# A helical minibinder against a bacterial LytR/CpsA/Psr domain protein

We start with a 94-residue minibinder that rests mainly on its third and fourth helices, laid against a helix and the nearby loops of its target. That target is a bacterial LytR/CpsA/Psr regulator C-terminal domain-containing protein.

Target sequence: MERTRLALSVAACALAACRGDRNGGRALPVPGEGTPRITVEVLNASGRAGLARLGTRVLREAGIDVVGFGNASSEAGPLDSTLIMVRRGTADVGQRVRAALHVGRVAMQLDSTRLFDASVLLGRDFAPRLQFHP

Starting binder: MKEIKTKEELEEFFKEKLGKFLSEDSYKYFLKKAKNLFENPEFDAINNFYGELEKFLEKELKEKLSEKEQEEFMDGMDEVANVLFRREDEKLAQ

Backbone model:
């Protein structure tokens, strides 16, 4: 529901919102501010040793901020297919993560109490082709 | 750049990723295990091999390696294990 139409925020922050409105009327992001990096947690749900560390490297190289990694709970796995759970934001968050991983499906399971945008549960389908020099 | 399809390619990859950290004896030991797993990949055996490398790093290398070198070793472990798990996938698809 919460597609941030913050007329109330503008009104409630009359002193601060005036600064936010100097660009012609919206209290939402000022033009020229970059979007924040997507933040994720990476969980190994595959049963294959080392996958969370590897997934973290892949995501960080793609400009995604990995705030933690580890093993998924036993209830979560093992997964044959990677699952990208969007915790905050829109499906675009999940699609950007999926583009970096080249596998997985995006599921919307919003939870604003989370301190990151998505949970990545790596499955056995995550087998990145790492570039190396001969 | 190419995928690893032969034991010879695996050996070259193993040497590139882990070889500089290993003594002659430890290199021969781990390389032999990696080549055996390349021919006969099996889920539990690959995980055990990874665990052996972890223990070796902790017990034999950690005090000799800088933090950066330890990270490079762990990255190499991950990459070698990934090759072996991909090999398992290929075998299961046959």

On the binder's helix 3, Phe43, Asn47 and Tyr50 meet the target loop running from Gly47 to Gly50. Helix 4 offers acidic side chains to the target's Arg48, Arg53 and Arg57, while its Asn82 and Arg86 hydrogen-bond to the backbone of the target's C-terminal tail.

Nothing here is measured: a model predicts the structures, and we infer each change's effect from how it scores the interface. Each round modifies the best design so far, which we call the parent.

## Round 1: Glu16→Tyr and Asp89→Lys

Together, Glu16→Tyr and Asp89→Lys come out level with the parent in the prediction. On helix 1, Glu16 has no lasting partner, whereas tyrosine reaches the target's His133 backbone and Pro134. On helix 4, lysine trades a salt bridge with target Arg48 for a hydrogen bond to the Asp125 backbone. Gains and losses may cancel, and we keep neither substitution.

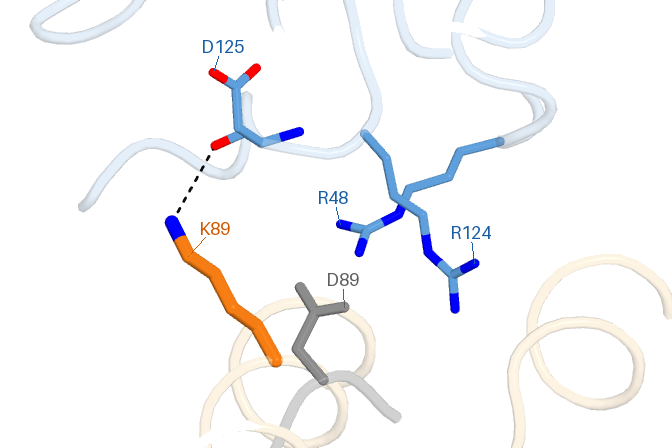
Asp89→Lys near target Arg48, Arg124 and Asp125, with the old side chain gray, the new one orange and target residues blue. Dashes in these pictures mark polar contacts in a single prediction; the text counts only contacts that most of the models share.

## Round 2: Phe85→Leu and Arg86→Val

The pair Phe85→Leu and Arg86→Val is far inferior by the score. In the parent, these helix 4 neighbors lie against the target's Arg48, Ala127 and Arg129. Smaller aliphatic side chains may cover that surface poorly, but the variant cannot be placed reliably, so its contacts are unknown.

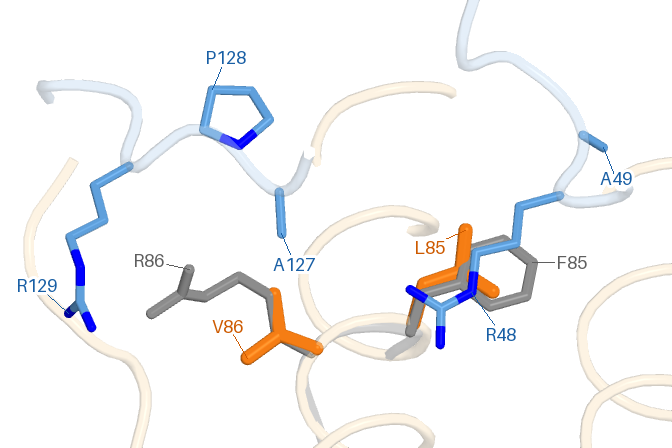
Phe85→Leu and Arg86→Val, laid onto the parent's pose, near target Arg48, Ala127 and Arg129.

## Round 3: Arg86→Leu

Arg86→Leu comes out behind in the prediction. Leucine still touches target Ala127 and Arg129 and removes a close approach of positive charges, but it cannot hydrogen-bond to the Ala127 backbone. The binder's Glu3 also loses its salt bridge to Arg129, and its Glu79 leaves Leu130. We cannot tell which loss matters.

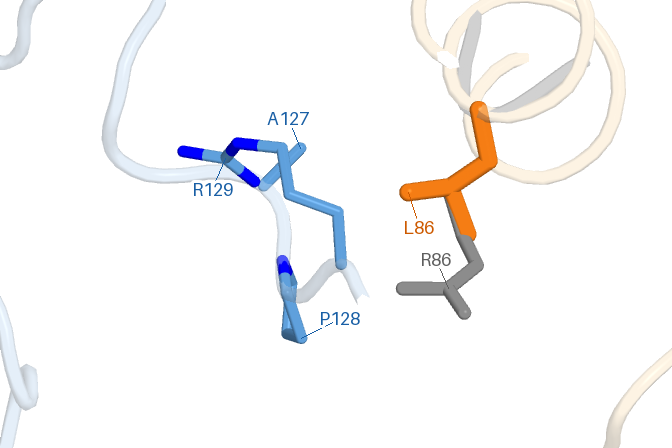
Arg86→Leu, with the parent laid onto the new pose, beside target Ala127, Pro128 and Arg129.

## Round 4: Phe85→Tyr

Phe85→Tyr is expected to reduce affinity sharply. The ring still rests on target Arg48, and the added hydroxyl gains a hydrogen bond to the Ala49 backbone. These contacts do not explain the drop, though partly burying a polar group may cost more than the bond repays.

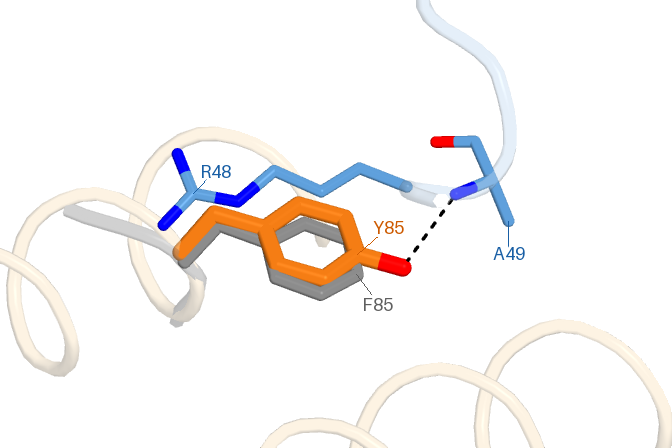
Phe85→Tyr beside target Arg48 and Ala49.

## Round 5: Glu16→Tyr and Asn82→His

With Glu16→Tyr and Asn82→His, the design comes out ahead in the prediction. Tyr16 gives helix 1 a contact with target His133. On helix 4, histidine preserves asparagine's contact with target Leu54 and its hydrogen bond to the Pro128 backbone, while also nestling against Ala127, Pro128 and Leu130. A polar ring plausibly fills this largely nonpolar spot better, but neither substitution is tested alone. Both enter the new parent.

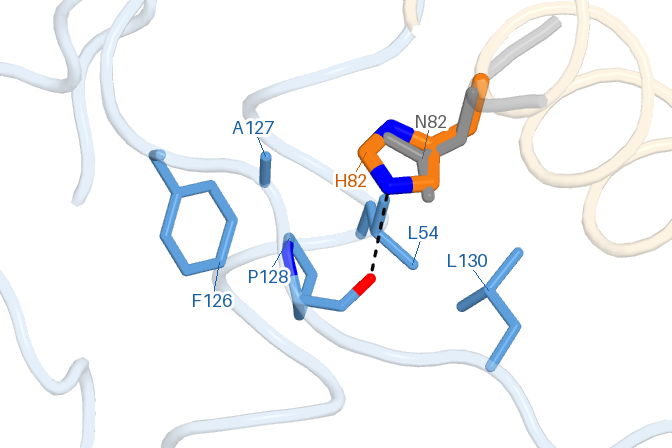
Asn82→His among target Leu54, Ala127, Pro128 and Leu130.

## Round 6: Asn47→Asp

By the score, Asn47→Asp is far inferior. The parent's asparagine, on helix 3, hydrogen-bonds to the backbone of target Gly47 and Ala49; the variant has no dependable placement. Aspartate has nearly the same shape but is charged and lacks a side-chain hydrogen-bond donor, suggesting that this loop favors the neutral amide.

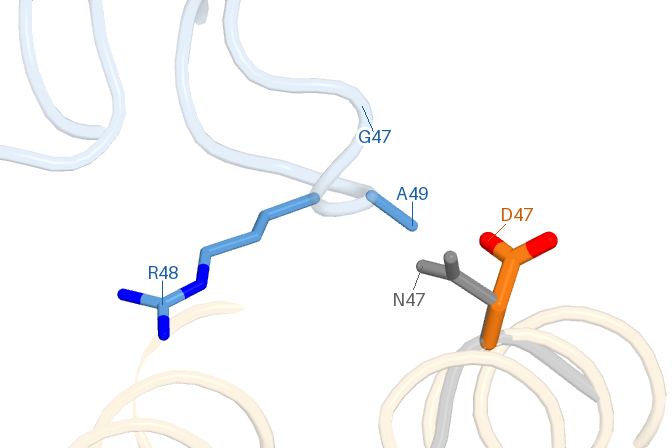
Asn47→Asp, laid onto the parent's pose, beside target Gly47, Arg48 and Ala49.

## Round 7: Lys2→Val

Lys2→Val leaves predicted affinity about unchanged. In the binder's N-terminal loop, lysine has no regular partner, while valine meets target Phe132. The binder's Tyr16 also reaches Phe132, and its Met1 reaches Arg129. This extra packing apparently adds little, and the parent stays.

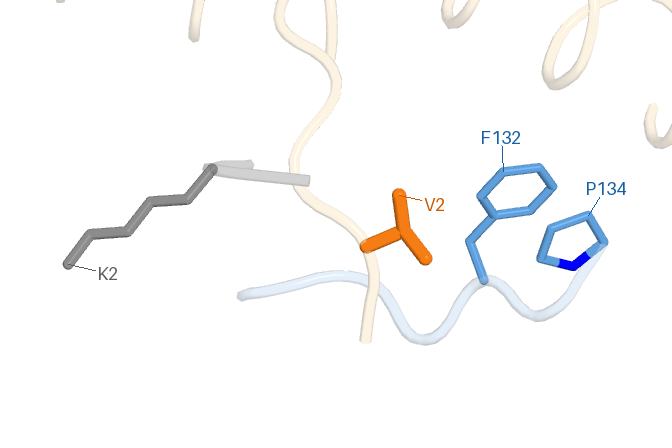
Lys2→Val, with the parent laid onto the new pose, near target Phe132 and Pro134.

## Round 8: Tyr50→Met and Glu79→Ile

Combining Tyr50→Met with Glu79→Ile puts the design far behind in the prediction. We remove both the ring lying over target Ala49 and Gly50 and the acid paired with target Arg57. Either loss could matter, and there is no trustworthy complex in which to inspect the replacements.

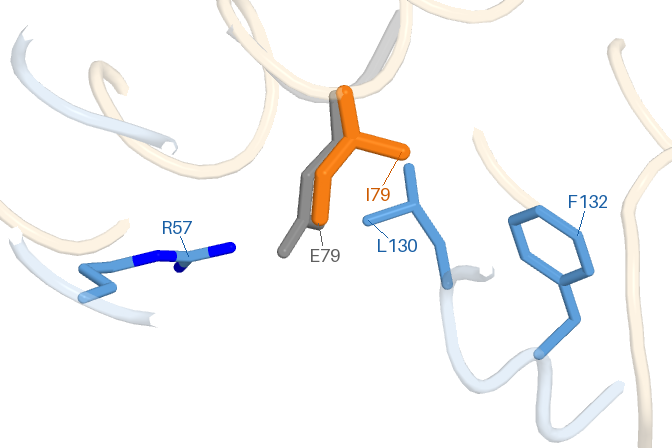
Glu79→Ile, laid onto the parent's pose, near target Arg57, Leu130 and Phe132.

## Round 9: Phe85→Tyr

On the current parent, Phe85→Tyr is inferior by the score, though less severely than before. Tyrosine again keeps the contact with target Arg48 and bonds to the Ala49 backbone. This time the binder's Asn47 loses its own bond to Ala49. Competition cannot account for both rounds, but both fit the idea that a hydroxyl is poorly accommodated beside this loop.

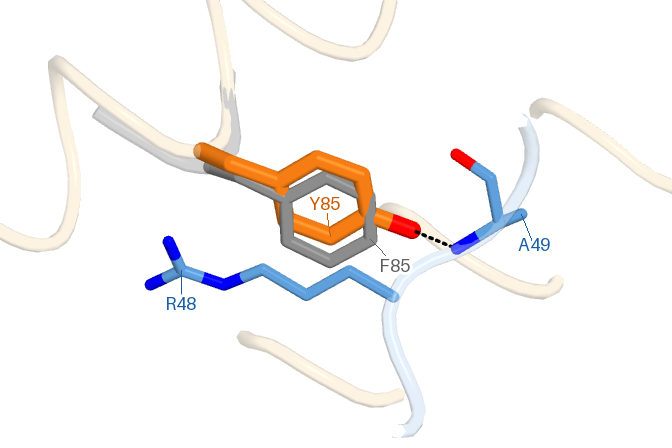
Phe85→Tyr next to target Arg48 and Ala49.

## Round 10: Tyr50→Lys and Arg86→Asn

A large reduction in affinity is expected from Tyr50→Lys with Arg86→Asn. A flexible positive side chain replaces the ring over target Ala49 and Gly50, and a shorter one replaces the arginine reaching target Ala127. Lysine may be unwelcome on this arginine-rich surface, but the pose is too uncertain to interpret, and the two effects are entangled.

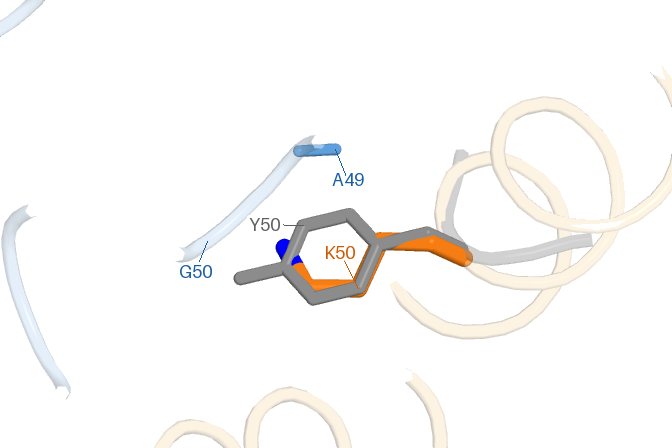
Tyr50→Lys near target Ala49 and Gly50.

## Round 11: Phe43→Gln

Phe43→Gln is expected to enhance affinity. In the parent, this helix 3 phenylalanine simply leans on target Gly47. Glutamine hydrogen-bonds to the Gly47 backbone and to Arg48, and lies along that arginine too. An amide seems to suit the loop's exposed polar groups better than a hydrocarbon ring does. We carry Gln43 forward.

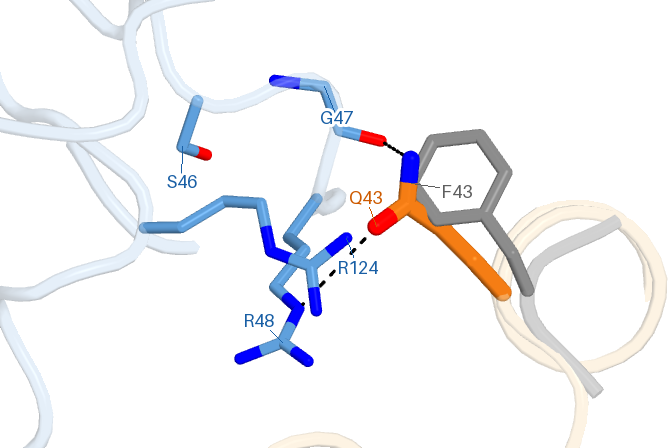
Phe43→Gln beside target Ser46, Gly47, Arg48 and Arg124.

## Round 12: Glu79→Tyr

The prediction puts Glu79→Tyr behind the parent. Tyrosine keeps this helix 4 position against target Leu130 and adds a bond to its backbone, but gives up the salt bridge to Arg57. The binder's Glu71 also parts from target Arg53. Pairing with Arg57 is probably worth more than the new hydrogen bond.

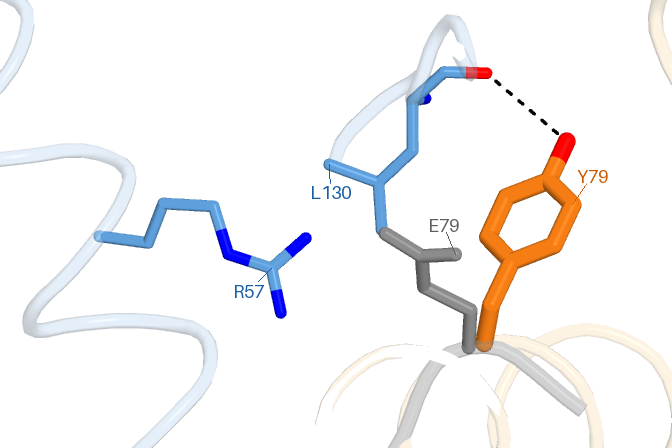
Glu79→Tyr with target Arg57 and Leu130.

## Round 13: Asn47→Ser and Tyr50→Asp

Asn47→Ser with Tyr50→Asp proves far inferior by the score. Serine, perhaps too short, loses the backbone bonds to target Gly47 and Ala49, while aspartate touches Ala49 but no longer Gly50. The binder's Asp78 picks up Gly50, yet its Gln43 lets go of Arg48 and its His82 no longer packs against Pro128. Together, the substitutions appear to loosen the surrounding interface.

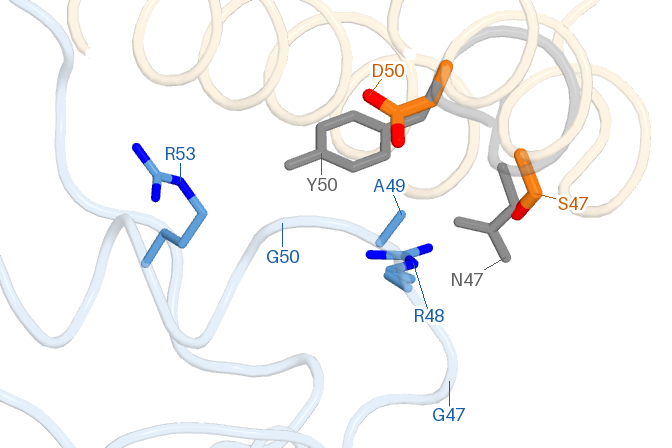
Asn47→Ser and Tyr50→Asp near target Gly47 through Gly50 and Arg53.

## Round 14: Phe13→Tyr and Leu92→Ala

Phe13→Tyr and Leu92→Ala roughly tie with the parent in the prediction. On helix 1, either ring rests against target Phe132. Near the end of helix 4, alanine gives up only a glancing contact with target Arg124. Little changes, and neither is kept.

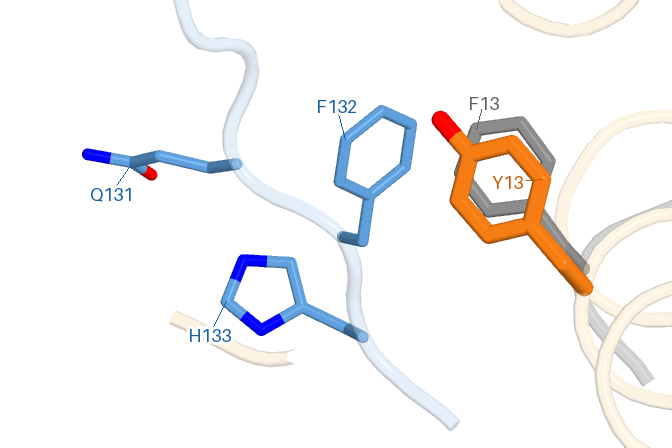
Phe13→Tyr near target Gln131, Phe132 and His133.

## Round 15: Lys2→Val

On this parent, Lys2→Val again makes no clear difference to the score. Valine settles against target Phe132, which lysine only grazes. Meanwhile, the binder's Arg86 loses both its bond to target Ala127 and its unfavorable closeness to Arg129. We retain lysine.

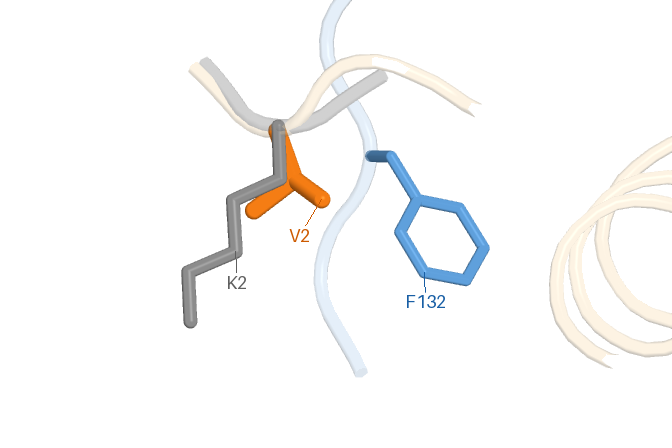
Lys2→Val beside target Phe132.

## Round 16: Lys91→Ile

Expected affinity holds steady with Lys91→Ile. Neither side chain, late in helix 4, engages the target consistently. The bridge from binder Glu71 to target Arg53 disappears without evident cost, suggesting it is dispensable. The parent stands.

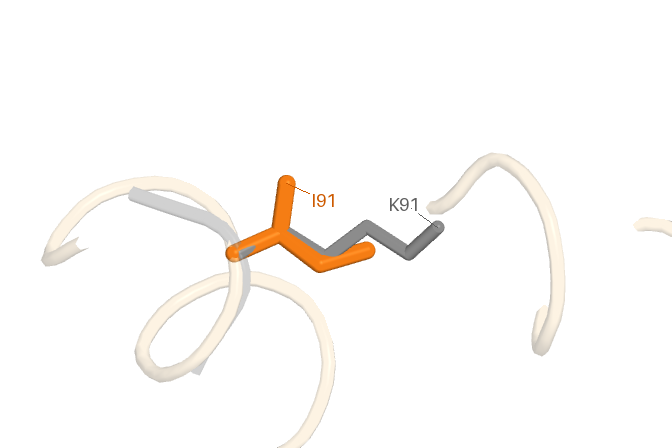
Lys91→Ile, with no target residue close enough to draw.

## Round 17: Met74→Leu

Met74→Leu is comparable to the parent by the score. Both side chains extend from helix 4 to lie against target Arg53, so either nonpolar group seems adequate there. Methionine stays.

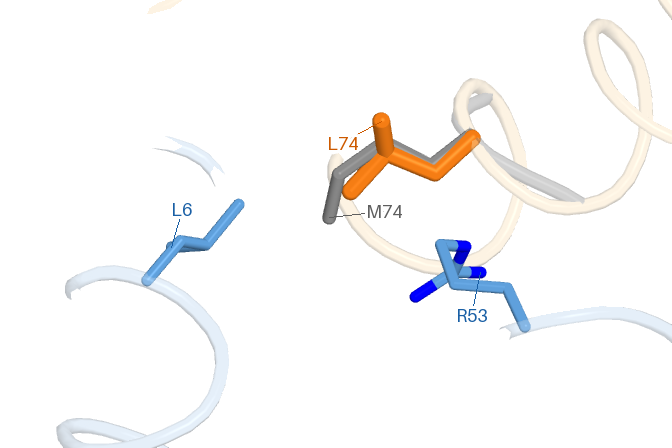
Met74→Leu, with the parent laid onto the new pose, near target Leu6 and Arg53.

## Round 18: His82→Tyr

His82→Tyr comes out about even in the prediction. Tyrosine touches the same target residues, Leu54, Ala127, Pro128 and Leu130, keeps the Pro128 backbone bond and adds one to Ala127. The binder's Arg86 now merely touches Ala127, while its Glu71 and Glu79 lose Arg53 and Leu130, respectively. Either polar ring seems to serve, and we keep histidine.

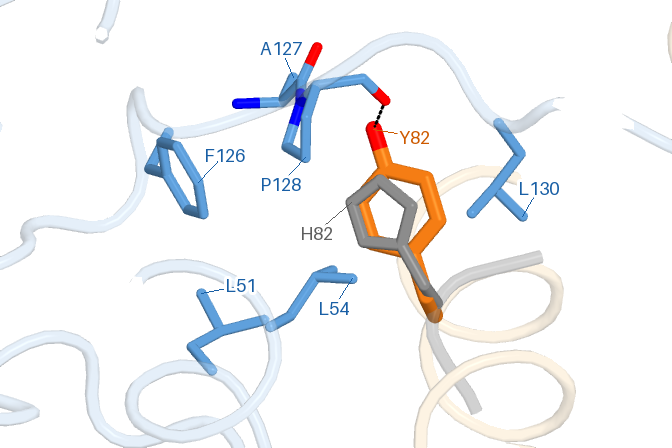
His82→Tyr among target Leu54, Ala127, Pro128 and Leu130.

## Round 19: Lys2→Trp and Arg86→Trp

Lys2→Trp plus Arg86→Trp is expected to leave affinity much as it is. Trp2 makes fuller contact with target Phe132 than lysine does. Trp86 gives up the Ala127 backbone bond but lies against target Arg129 without charge repulsion, and the binder's Gln43 gains a bond to Arg124. These changes may offset one another, and neither substitution is adopted.

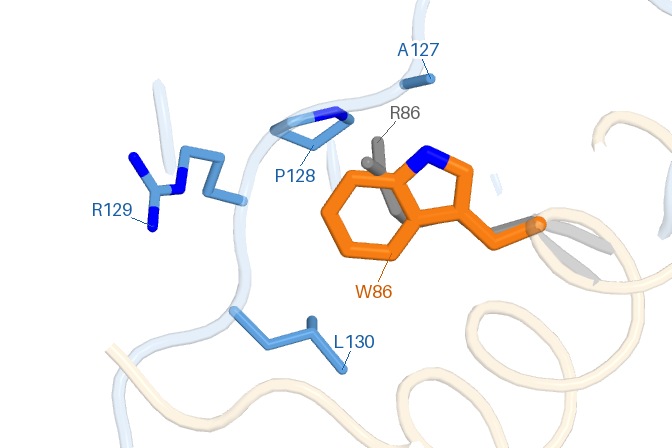
Arg86→Trp beside target Ala127, Pro128, Arg129 and Leu130.

## The resulting design: Glu16→Tyr, Phe43→Gln and Asn82→His

The best design overall comes from round 11. It is superior to the start by the score, and its interface is predicted with confidence.

Final binder: MKEIKTKEELEEFFKYKLGKFLSEDSYKYFLKKAKNLFENPEQDAINNFYGELEKFLEKELKEKLSEKEQEEFMDGMDEVAHVLFRREDEKLAQ

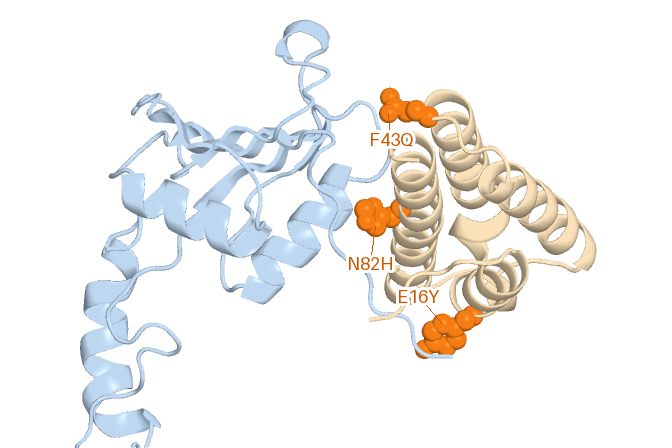
The final complex, with the target pale blue, the binder pale orange, and the side chains from Glu16→Tyr, Phe43→Gln and Asn82→His as orange spheres.

So what does this target want? At its Gly47 to Gly50 loop, the predictions favor neutral amides that reach the backbone, the binder's Gln43 and Asn47, alongside the plain ring of Phe85. Tyr50 also looks worth preserving, although it is only ever changed together with another residue.

Along helix 4, the favored design answers the target's arginines with acids: Asp75 and Asp78 for Arg53, Glu79 for Arg57, and Glu88 and Asp89 for Arg48. Of these, only Glu79 is tested alone. Binder position 82 appears to suit a hydrogen-bonding ring, histidine or tyrosine, though histidine's gain is shared with Tyr16. Position 74 accepts methionine or leucine, and extra packing from position 2 earns nothing clear.

The predictions disfavor aspartate at binder position 47, a ring hydroxyl at 85, leucine at 86, and trading the charge at 79 for tyrosine. Every large predicted loss involves a residue facing the target's Gly47 to Gly50 loop, so that is where even a conservative substitution deserves the most care.